A binding site that mixes oily and charged side chains poses a problem of chemistry: the binder must cover the nonpolar surface without leaving nearby charges short of water or partners. Such was the largely helical site on this target, an S23 ribosomal protein from the Parcubacteria group (possibly a single domain of it). The binder was an antibody Fv. All structures were computed rather than measured, and every change in binding reflects a model's assessment of that variant's interface.

Target sequence: MAYFHQDLTQAKWNALPKDKQILNVASELLRARNSLAHGYDDNFHNSMDRALELIDLSLNDRQQWLGGSLKELLRFREYLAGFYQARKPADDFSKLIENFLLFHPQSSLVRL

Starting design: VH: EVQLVESGGGLVQPGGSLRLSCAASGFTSSFAVAHWVRQAPGKGLEWVASIFTLWGLTSYADSVKGRFTISADTSKNTAYLQMNSLRAEDTAVYYCARQDILEPDWLIDYWGQGTLVTVSS VL: DIQMTQSPSSLSASVGDRVTITCRASQSIGDDLAWYQQKPGKAPKLLIYSAYYLQSGVPSRFSGSRSGTDFTLTISSLQPEDFATYYCQQFDLATNLSLTFGQGTKVEIK

This is the structural model for those sequences.
């Protein structure tokens, strides 16, 4: 698979706090959703490739992704790969992204 | 439908403080980002600060870091800008803006009408 | 940090003229660019989002385009109500929530 984030290393990625890792992934997923809405299949797969690359970097960040959060990220990756291979409605993809953004804050921020 | 109303502007001496408020109605998204954007007389738009309300994640322009604090009260659907150690160059009309990051294309189509802050020695 | 370089800073034009305003991003931002119109004493009004798409209620004489990191706002036939200042604006969730504006372009009557 082609390297989609030039000059991005595992060490540079691990230096980002977990919330920044989540926002970078979410940005690529929202671009992929926008491509579905505008009918651009090549742009969709490019954005999905970029999102999956970042998720794989996070899966290798074992200092920040532990136990339950690691398992949830692995499960999310599996669901996302399903959208990559099979055309699904943009609304279903939006719900997947929404759940991803809620995943991190359920520990503290959503309760405010 | 959606309305944003800024308040709290006024005349203040250098070194003083003001607190701006931006009350929203008709906009209740859990995925909101609130922004403060200012415009000095005869000048362009300058971003000041933002908050992602779901996470309480904040960001600031370099020109205001350490002096300004953005916050939100979700129960009042209101964002705030606490401005301390004010300087003459902070004189501007302060706009608030809001977006829902789950809306397609990250539209920022909700703006308030602005509140004037004048810092004069 | 992403910088937006907008040009020209001002222009004079007549009703009916074709007007072109450009912004250049300091790095790739995809289509994550919006165009705003601002009239004196008013808040900015969104015209174009995602480089290309007209906001609801915006006249079709406005259009947006992108070539790499160069973005263009075009007014095909300038109208009296189009004399205003125009700004490009960038936002990406991953860029620390910051908004980056171009310097603005004042469109004046000739």
């Amino acid at each position: 698979m082609a390297y989609f984030h030039q000059d991005l290393t595992q060490a540079k990625w691990n230096a980002l706090p977990k919330d920044k890792q989540i926002l970078n992934v979410a940005s690529e997923l929202l671009r992929a959703r926008n491509s579905l809405a505008h009918g651009y299949d090549d742009n969709f797969h490019n954005s999905m490739d970029r999102a999956l690359e970042l998720i794989d970097l996070s899966l290798n960040d074992r200092q920040q992704w532990l136990g339950g959060s690691l398992k949830e990220l692995l499960r999310f990756r599996e669901y996302l790969a399903g959208f990559y291979q099979a055309r699904k409605p943009a609304d279903d993809f939006s719900k997947l992204i929404e759940n991803f953004l809620l995943f991190h804050p359920q520990s503290s921020l959503v309760r405010l | 439908e959606v309305q944003l109303v800024e308040s709290g502007g006024g005349l203040v001496q250098p070194g003083g403080s003001l607190r701006l408020s931006c009350a929203a109605s008709g906009f209740t998204s859990s995925f909101a980002v609130a922004h403060w954007v200012r415009q000095a007389p005869g000048k362009g738009l300058e971003w000041v600060a933002s908050i992602f309300t779901l996470w309480g994640l904040t960001s600031y322009a370099d020109s205001v870091k350490g002096r300004f604090t953005i916050s939100a009260d979700t129960s009042k659907n209101t964002a705030y800008l606490q401005m301390n150690s004010l300087r003459a160059e902070d004189t501007a009309v302060y706009y608030c803006a809001r977006q829902d990051i789950l809306e397609p294309d990250w539209l920022i189509d909700y703006w308030g009408q602005g509140t004037l802050v004048t810092v004069s020695s | 940090d992403i910088q937006m370089t907008q040009s020209p800073s001002s222009l004079s034009a007549s009703v009916g003229d074709r007007v072109t305003i450009t912004c250049r991003a300091s790095q790739s931002i995809g289509d994550d660019l919006a165009w705003y119109q601002q009239k004196p004493g008013k808040a900015p009004k969104l015209l174009i989002y995602s480089a290309y798409y007209l906001q609801s209620g915006v006249p079709s004489r406005f259009s947006g385009s992108r070539s790499g990191t160069d973005f263009t706002l075009t007014i095909s036939s300038l109208q009296p109500e189009d004399f205003a200042t125009y700004y490009c604006q960038q936002f990406d969730l991953a860029t620390n929530l910051s908004l980056t504006f171009g310097q603005g372009t004042k469109v004046e009557i000739k």

Numbering runs sequentially along each chain. Binder residues are marked HC (heavy chain) or LC (light chain), and unmarked residues belong to the target. Each mutation was made in the parent sequence, meaning the best design up to that point, and compared with it.

In the starting model, HC Phe31, HC Leu54 and HC Trp55 covered a nonpolar patch around Leu101 and Leu102. CDR-H3 reached Leu30, Arg33, Asn34 and His38, while LC Asp32 and LC Asp92 formed salt bridges with Arg31.

## Trial 1: HC L54E

For predicted binding to the target, HC L54E was harmful. HC Leu54, in CDR-H2, had rested against the target's Leu102, whereas the glutamate made no lasting contact. HC Trp55 gained a contact with Leu101, but this did not compensate. A carboxylate is costly to strip of water, and a leucine patch probably offered it nothing in return. The leucine stayed.

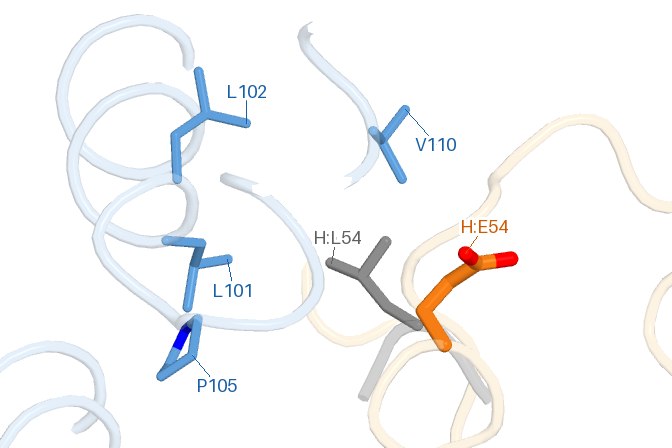
HC L54E near the target's Leu101, Leu102, Pro105 and Val110, with the old side chain in gray, the new one in orange and target residues in blue. Each close-up shows one of several predicted models, with close polar atoms joined by dashes; the discussion ignores those that don't recur across predictions.

## Trial 2: HC D105H

Relative to the parent sequence, HC D105H made the modelled interaction neither stronger nor weaker. HC Asp105, in CDR-H3, had hydrogen-bonded to His38 and, through its backbone, to Asn34. The histidine kept neither bond. Those bonds may have been worth little, as is common where water can supply equivalent partners. With no gain, the mutation was not adopted.

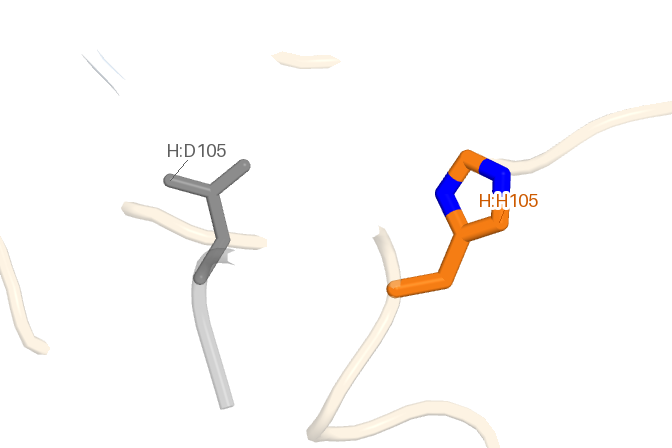
HC D105H, with the old binder laid onto the new pose and no target residue close enough to be drawn.

## Trial 3: HC I101D

After HC I101D, the binder was predicted to hold the target far more loosely than the parent sequence did. HC Ile101, in CDR-H3, had only grazed the target's Leu30 and Leu101. With aspartate there, the model could not place the binder reliably, so no new contacts could be read. A charge beside two leucines was a plausible cause, as was a change in the loop's shape. The isoleucine was retained.

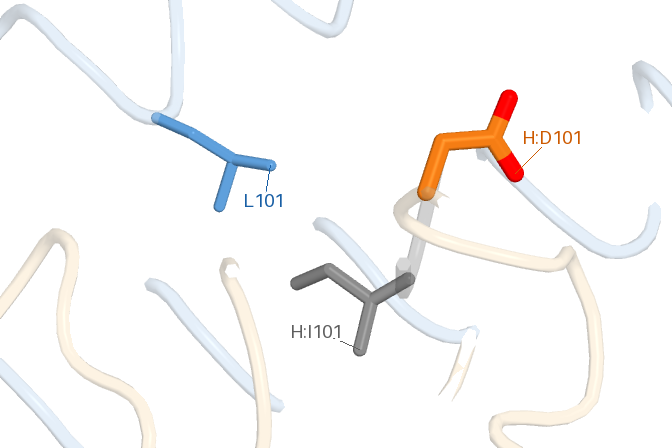
HC I101D beside the target's Leu101, with the variant laid onto the earlier design's pose.

## Trial 4: LC T95N

When LC T95N was introduced, the computed complex was tighter. Neither threonine nor asparagine at this CDR-L3 position touched the target consistently, so the contacts did not explain the gain. Asparagine accepts a wider range of backbone conformations than the β-branched threonine, and an effect on the loop was conceivable. This variant became the parent sequence.

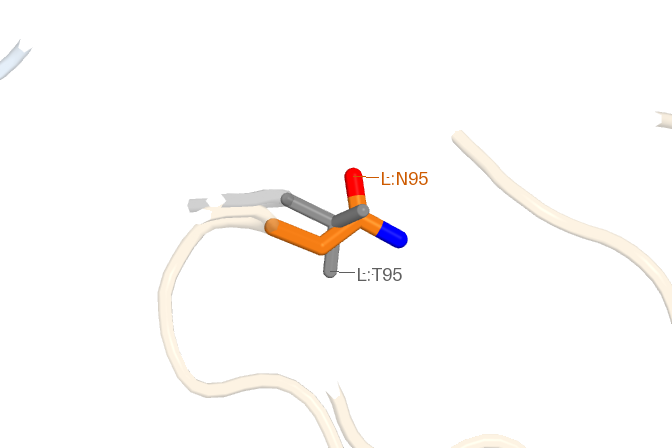
LC T95N, with no target residue close enough to be drawn.

## Trial 5: HC L54F

With HC L54F in place, the binder was expected to bind the target more loosely. Phenylalanine preserved the leucine's contact with Leu102 and also reached Leu101 and Gln106. Elsewhere, however, a backbone hydrogen bond from HC Glu103 to Arg33 disappeared.

The ring suited the patch in polarity, but its bulk may have shifted the fit. Taken with the glutamate result, this suggested that the position preferred a nonpolar side chain of moderate size. HC Leu54 again stayed.

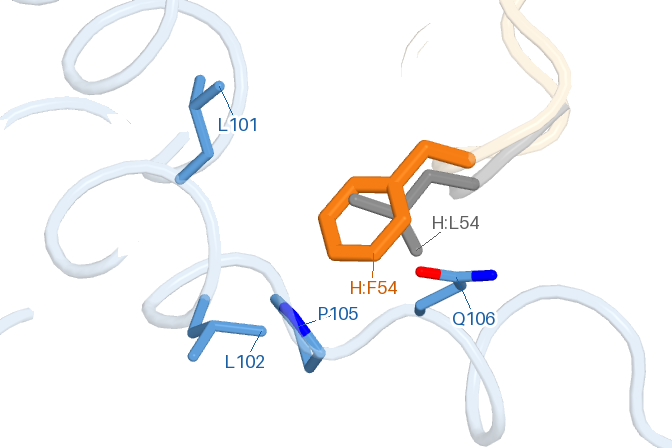
HC L54F with the target's Leu101, Leu102, Pro105 and Gln106.

## Trial 6: LC G30Y

LC G30Y was beneficial for predicted binding. The glycine in CDR-L1 had made no persistent contact, while tyrosine lay against both Arg31 and Arg50. HC Pro104 also came to rest on Arg33, and the HC Glu103 backbone bond to that arginine was lost.

An aromatic ring can lie along an arginine's aliphatic stem or face its flat guanidinium group, and such added contact probably accounted for the gain. The Glu103 bond had also vanished in trial 5, so its loss alone evidently did not decide an outcome. The tyrosine was carried forward alongside LC Asn95.

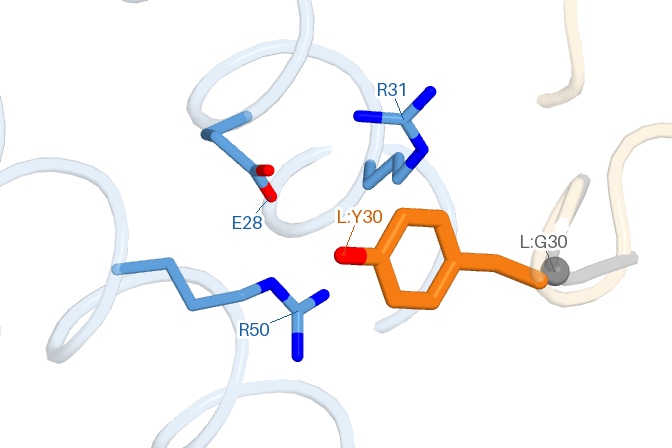
LC G30Y with the target's Glu28, Arg31 and Arg50.

## Trial 7: LC D92W

Compared with the parent sequence, LC D92W made the predicted interaction weaker. LC Asp92, in CDR-L3, had supplied a hydrogen bond to Ser27 and a salt bridge to Arg31. Tryptophan merely brushed those residues, and HC Asp105 lost a contact with Asn34. The likely cost was exchanging two well-matched polar interactions for a ring that found little to lie against. Being near an arginine was not enough to make an aromatic useful, and the aspartate was kept.

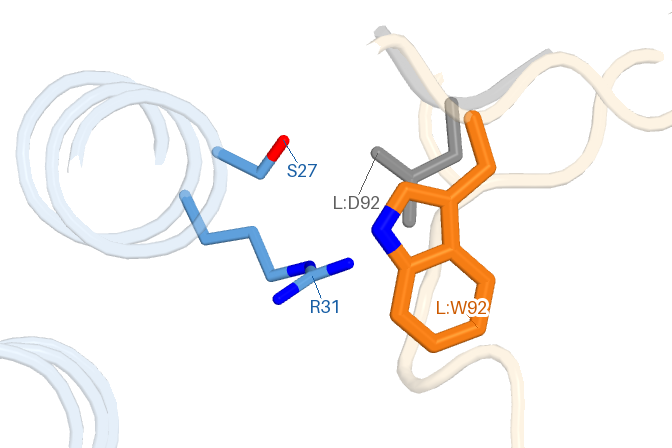
LC D92W with the target's Ser27 and Arg31.

## Trial 8: HC W106F

After HC W106F, the modelled binder gripped the target more tightly than the parent sequence did. The CDR-H3 tryptophan had contacted Ser27 and Leu30, and phenylalanine retained only Leu30. Around it, the contacts were rearranged. HC Ile101 now pressed against the target's Leu101, and the backbones of HC Ile101 and HC Glu103 both hydrogen-bonded to Arg33. The contacts of HC Pro104 with Arg33 and HC Asp105 with Asn34 faded.

The smaller ring may have let the loop settle against the target while still covering Leu30. On that reading, the benefit came through the neighboring residues. The mutation joined the parent sequence.

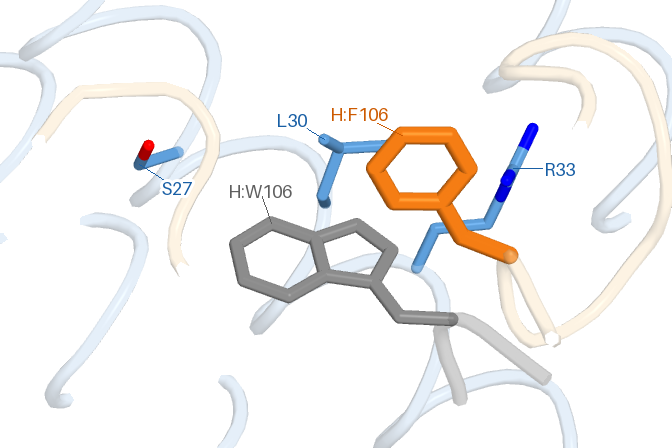
HC W106F with the target's Ser27, Leu30 and Arg33.

## Trial 9: HC L107A

Introducing HC L107A gave a weaker predicted complex. Neither side chain at this CDR-H3 position engaged the target. Yet both backbone bonds to Arg33 were lost, together with the contact between HC Ile101 and Leu101, and only a contact between HC Leu102 and Ile97 was gained. These losses were exactly the interactions acquired in the previous trial, which suggested that HC Leu107 supported the loop from within the antibody. It was left in place.

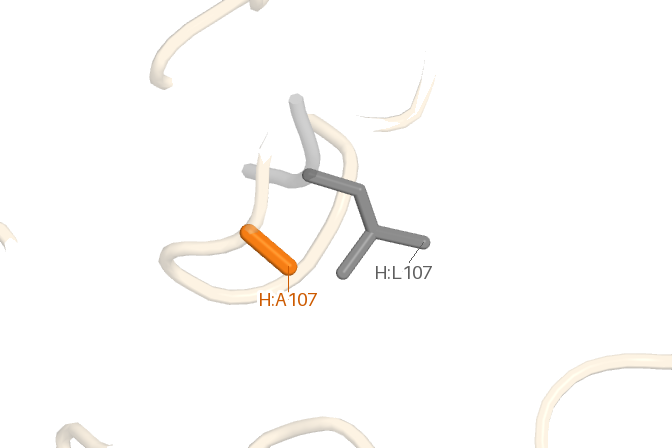
HC L107A, with no target residue near enough to be drawn.

## Trial 10: HC P104W

The HC P104W variant was computed to bind the target more loosely. In the parent sequence, this CDR-H3 proline touched Arg33 only lightly. Tryptophan reached Ala37 and Ala90, but the added surface brought no net benefit. Proline restricts backbone rotation, and losing that restraint may have cost more than two small alanines could repay. The mutation was dropped.

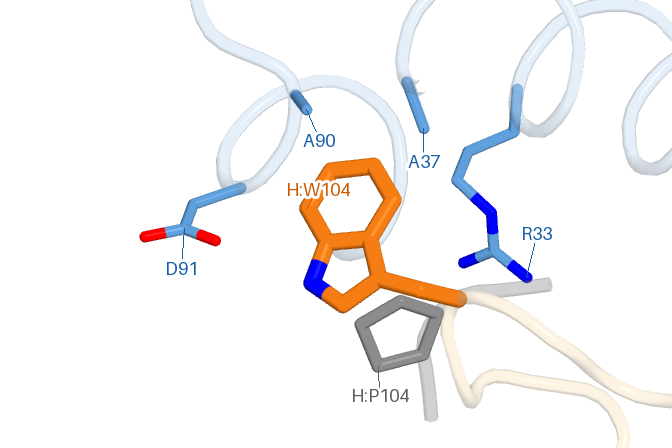
HC P104W with the target's Arg33, Ala37, Ala90 and Asp91.

## Trial 11: HC P104S

For modelled binding, HC P104S was harmful. Serine made only glancing contact with Arg33 and Asn34, little different from the proline's light touch on Arg33. Since a large aromatic and a small polar residue both fared worse, bulk alone was an unlikely explanation. Both had removed the proline ring, which strengthened the inference that it shaped the loop. HC Pro104 remained.

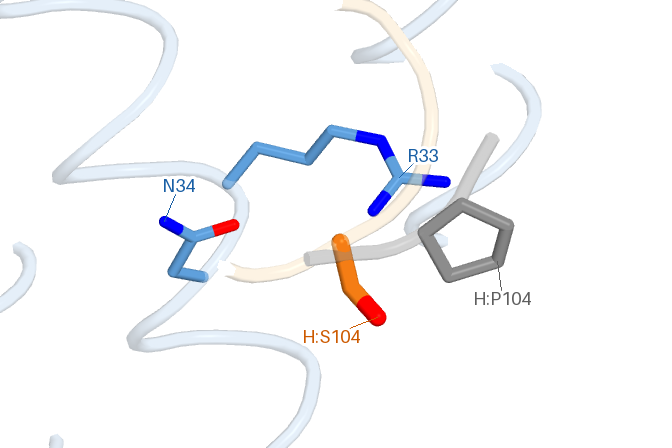
HC P104S with the target's Arg33 and Asn34.

## Trial 12: HC E103M

Relative to the parent sequence, HC E103M weakened the computed interaction. The backbone bond from this CDR-H3 position to Arg33 dwindled to a faint contact. HC Ile101 also lost Leu101, the framework residue LC Tyr49 lost His38, and LC Asp92 lost its bond to Ser27. In exchange, HC Trp55 gained contact with Leu101 and LC Tyr30 hydrogen-bonded to Arg50.

Methionine has the same backbone atoms as glutamate, so the effect was presumably indirect. The negative charge may have helped hold the loop near Arg33, although no salt bridge was seen. The glutamate was retained.

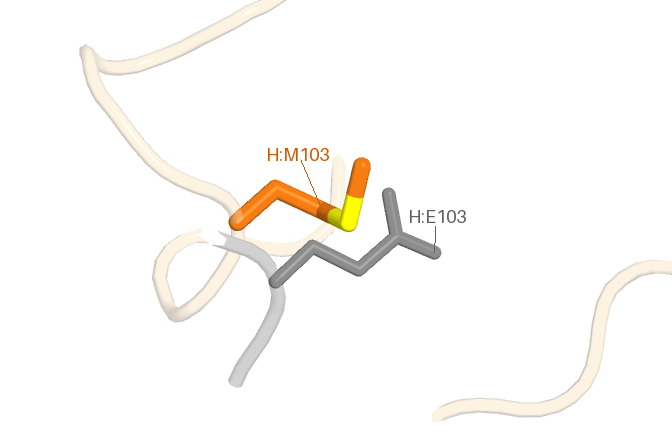
HC E103M, with no target residue within range to be drawn.

## Trial 13: HC I101W

After HC I101W, the predicted hold on the target was looser than that of the parent sequence. Tryptophan kept the isoleucine's backbone bond to Arg33 and its contact with Leu101, and added Leu30 and Ile97. Next door, HC Leu102 lost contact with Glu98, so the large ring may have crowded the loop. Together with the aspartate result on an earlier parent, this pointed to a compact nonpolar side chain here. HC Ile101 stayed.

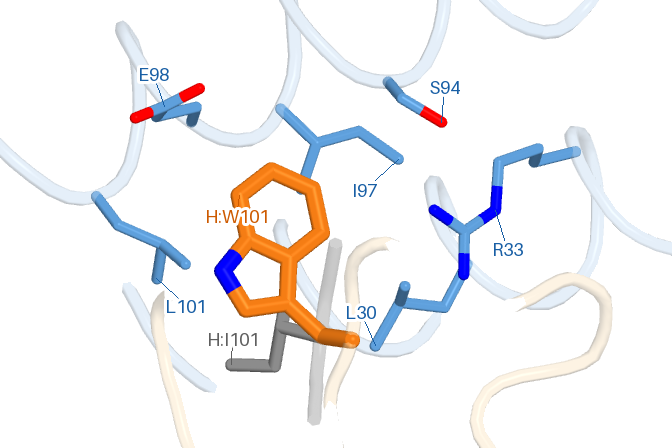
HC I101W with the target's Leu30, Arg33, Ser94, Ile97, Glu98 and Leu101.

## Trial 14: HC S30N

When HC S30N was introduced, the modelled complex was essentially no different. Neither residue at this CDR-H1 position made sustained contact with the target. One small polar side chain had replaced another, probably facing water, and the parent sequence was unchanged.

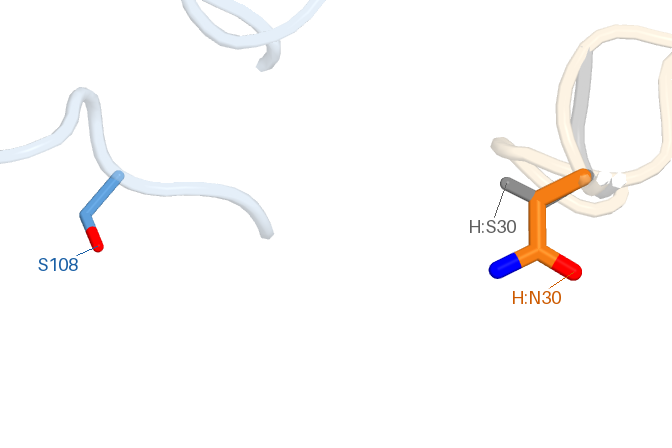
HC S30N near the target's Ser108.

## Trial 15: LC Y30D

With LC Y30D, the binder was predicted to bind the target far more loosely. Where tyrosine had lain against Arg31 and Arg50, aspartate formed salt bridges with both and still contacted Arg31. However, it also sat close to the like charge of Glu28. Elsewhere, HC Phe31 lost Leu102, HC Ile101 lost Leu101 and LC Tyr49 lost His38, while HC Leu102 gained Ile97.

Repulsion from Glu28 and removal of the ring probably outweighed the new ion pairs, especially as Arg31 already had acidic partners. A charge has to suit its whole neighborhood. The tyrosine was kept.

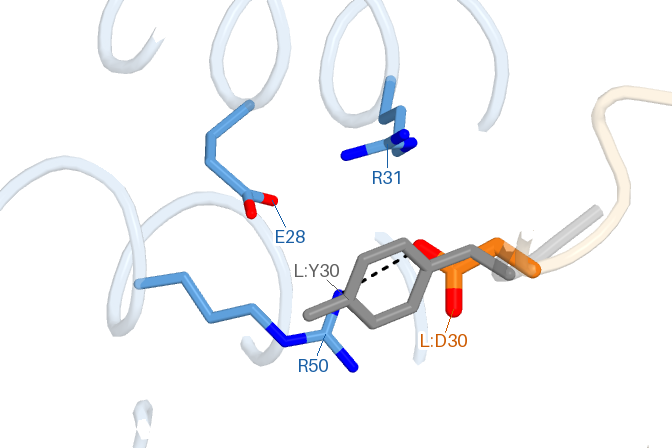
LC Y30D with the target's Glu28, Arg31 and Arg50.

## What the target wanted

The best design carried LC T95N + LC G30Y + HC W106F. It was predicted to bind far better than the starting design, and its interface was modelled with confidence.

Final design: VH: EVQLVESGGGLVQPGGSLRLSCAASGFTSSFAVAHWVRQAPGKGLEWVASIFTLWGLTSYADSVKGRFTISADTSKNTAYLQMNSLRAEDTAVYYCARQDILEPDFLIDYWGQGTLVTVSS VL: DIQMTQSPSSLSASVGDRVTITCRASQSIYDDLAWYQQKPGKAPKLLIYSAYYLQSGVPSRFSGSRSGTDFTLTISSLQPEDFATYYCQQFDLANNLSLTFGQGTKVEIK

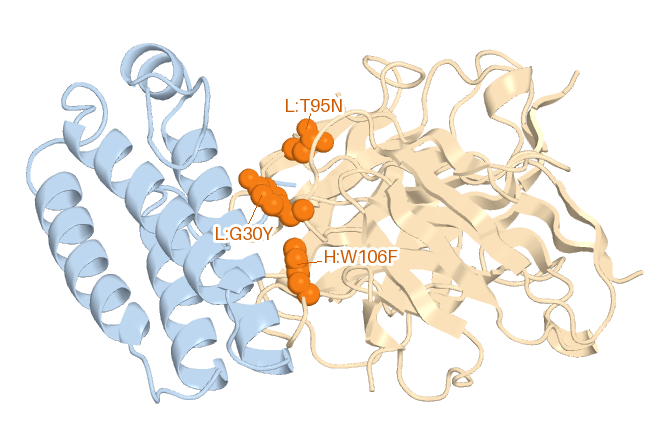
The whole final complex, with the target in pale blue, the binder in pale orange and the side chains that differ from the start as orange spheres.

Over the target's Leu30, Leu101 and Leu102, the predictions favored nonpolar side chains of fitting size: leucine at HC 54, isoleucine at HC 101 and phenylalanine at HC 106. HC Phe31, HC Phe52 and HC Trp55 completed the cover of this nonpolar face, though they were never varied.

Around Arg31, they favored a neutral aromatic at LC 30, which also reached Arg50, and an aspartate at LC 92, which also bonded to Ser27. The untested LC Asp32 supplied a further salt bridge. Arg33 was held by the CDR-H3 backbone, apparently with support from HC Glu103, HC Pro104 and HC Leu107. Asparagine was preferred at LC 95 for reasons the contacts did not reveal, while HC 30 and HC 105 each tolerated the one substitution tried.

The predictions argued against acids on the leucine patch or beside Glu28, oversized rings at HC 54 and HC 101, and replacement of the residues that seemed to shape CDR-H3. Throughout, they favored matching the local shape and charge over simply touching more of the target.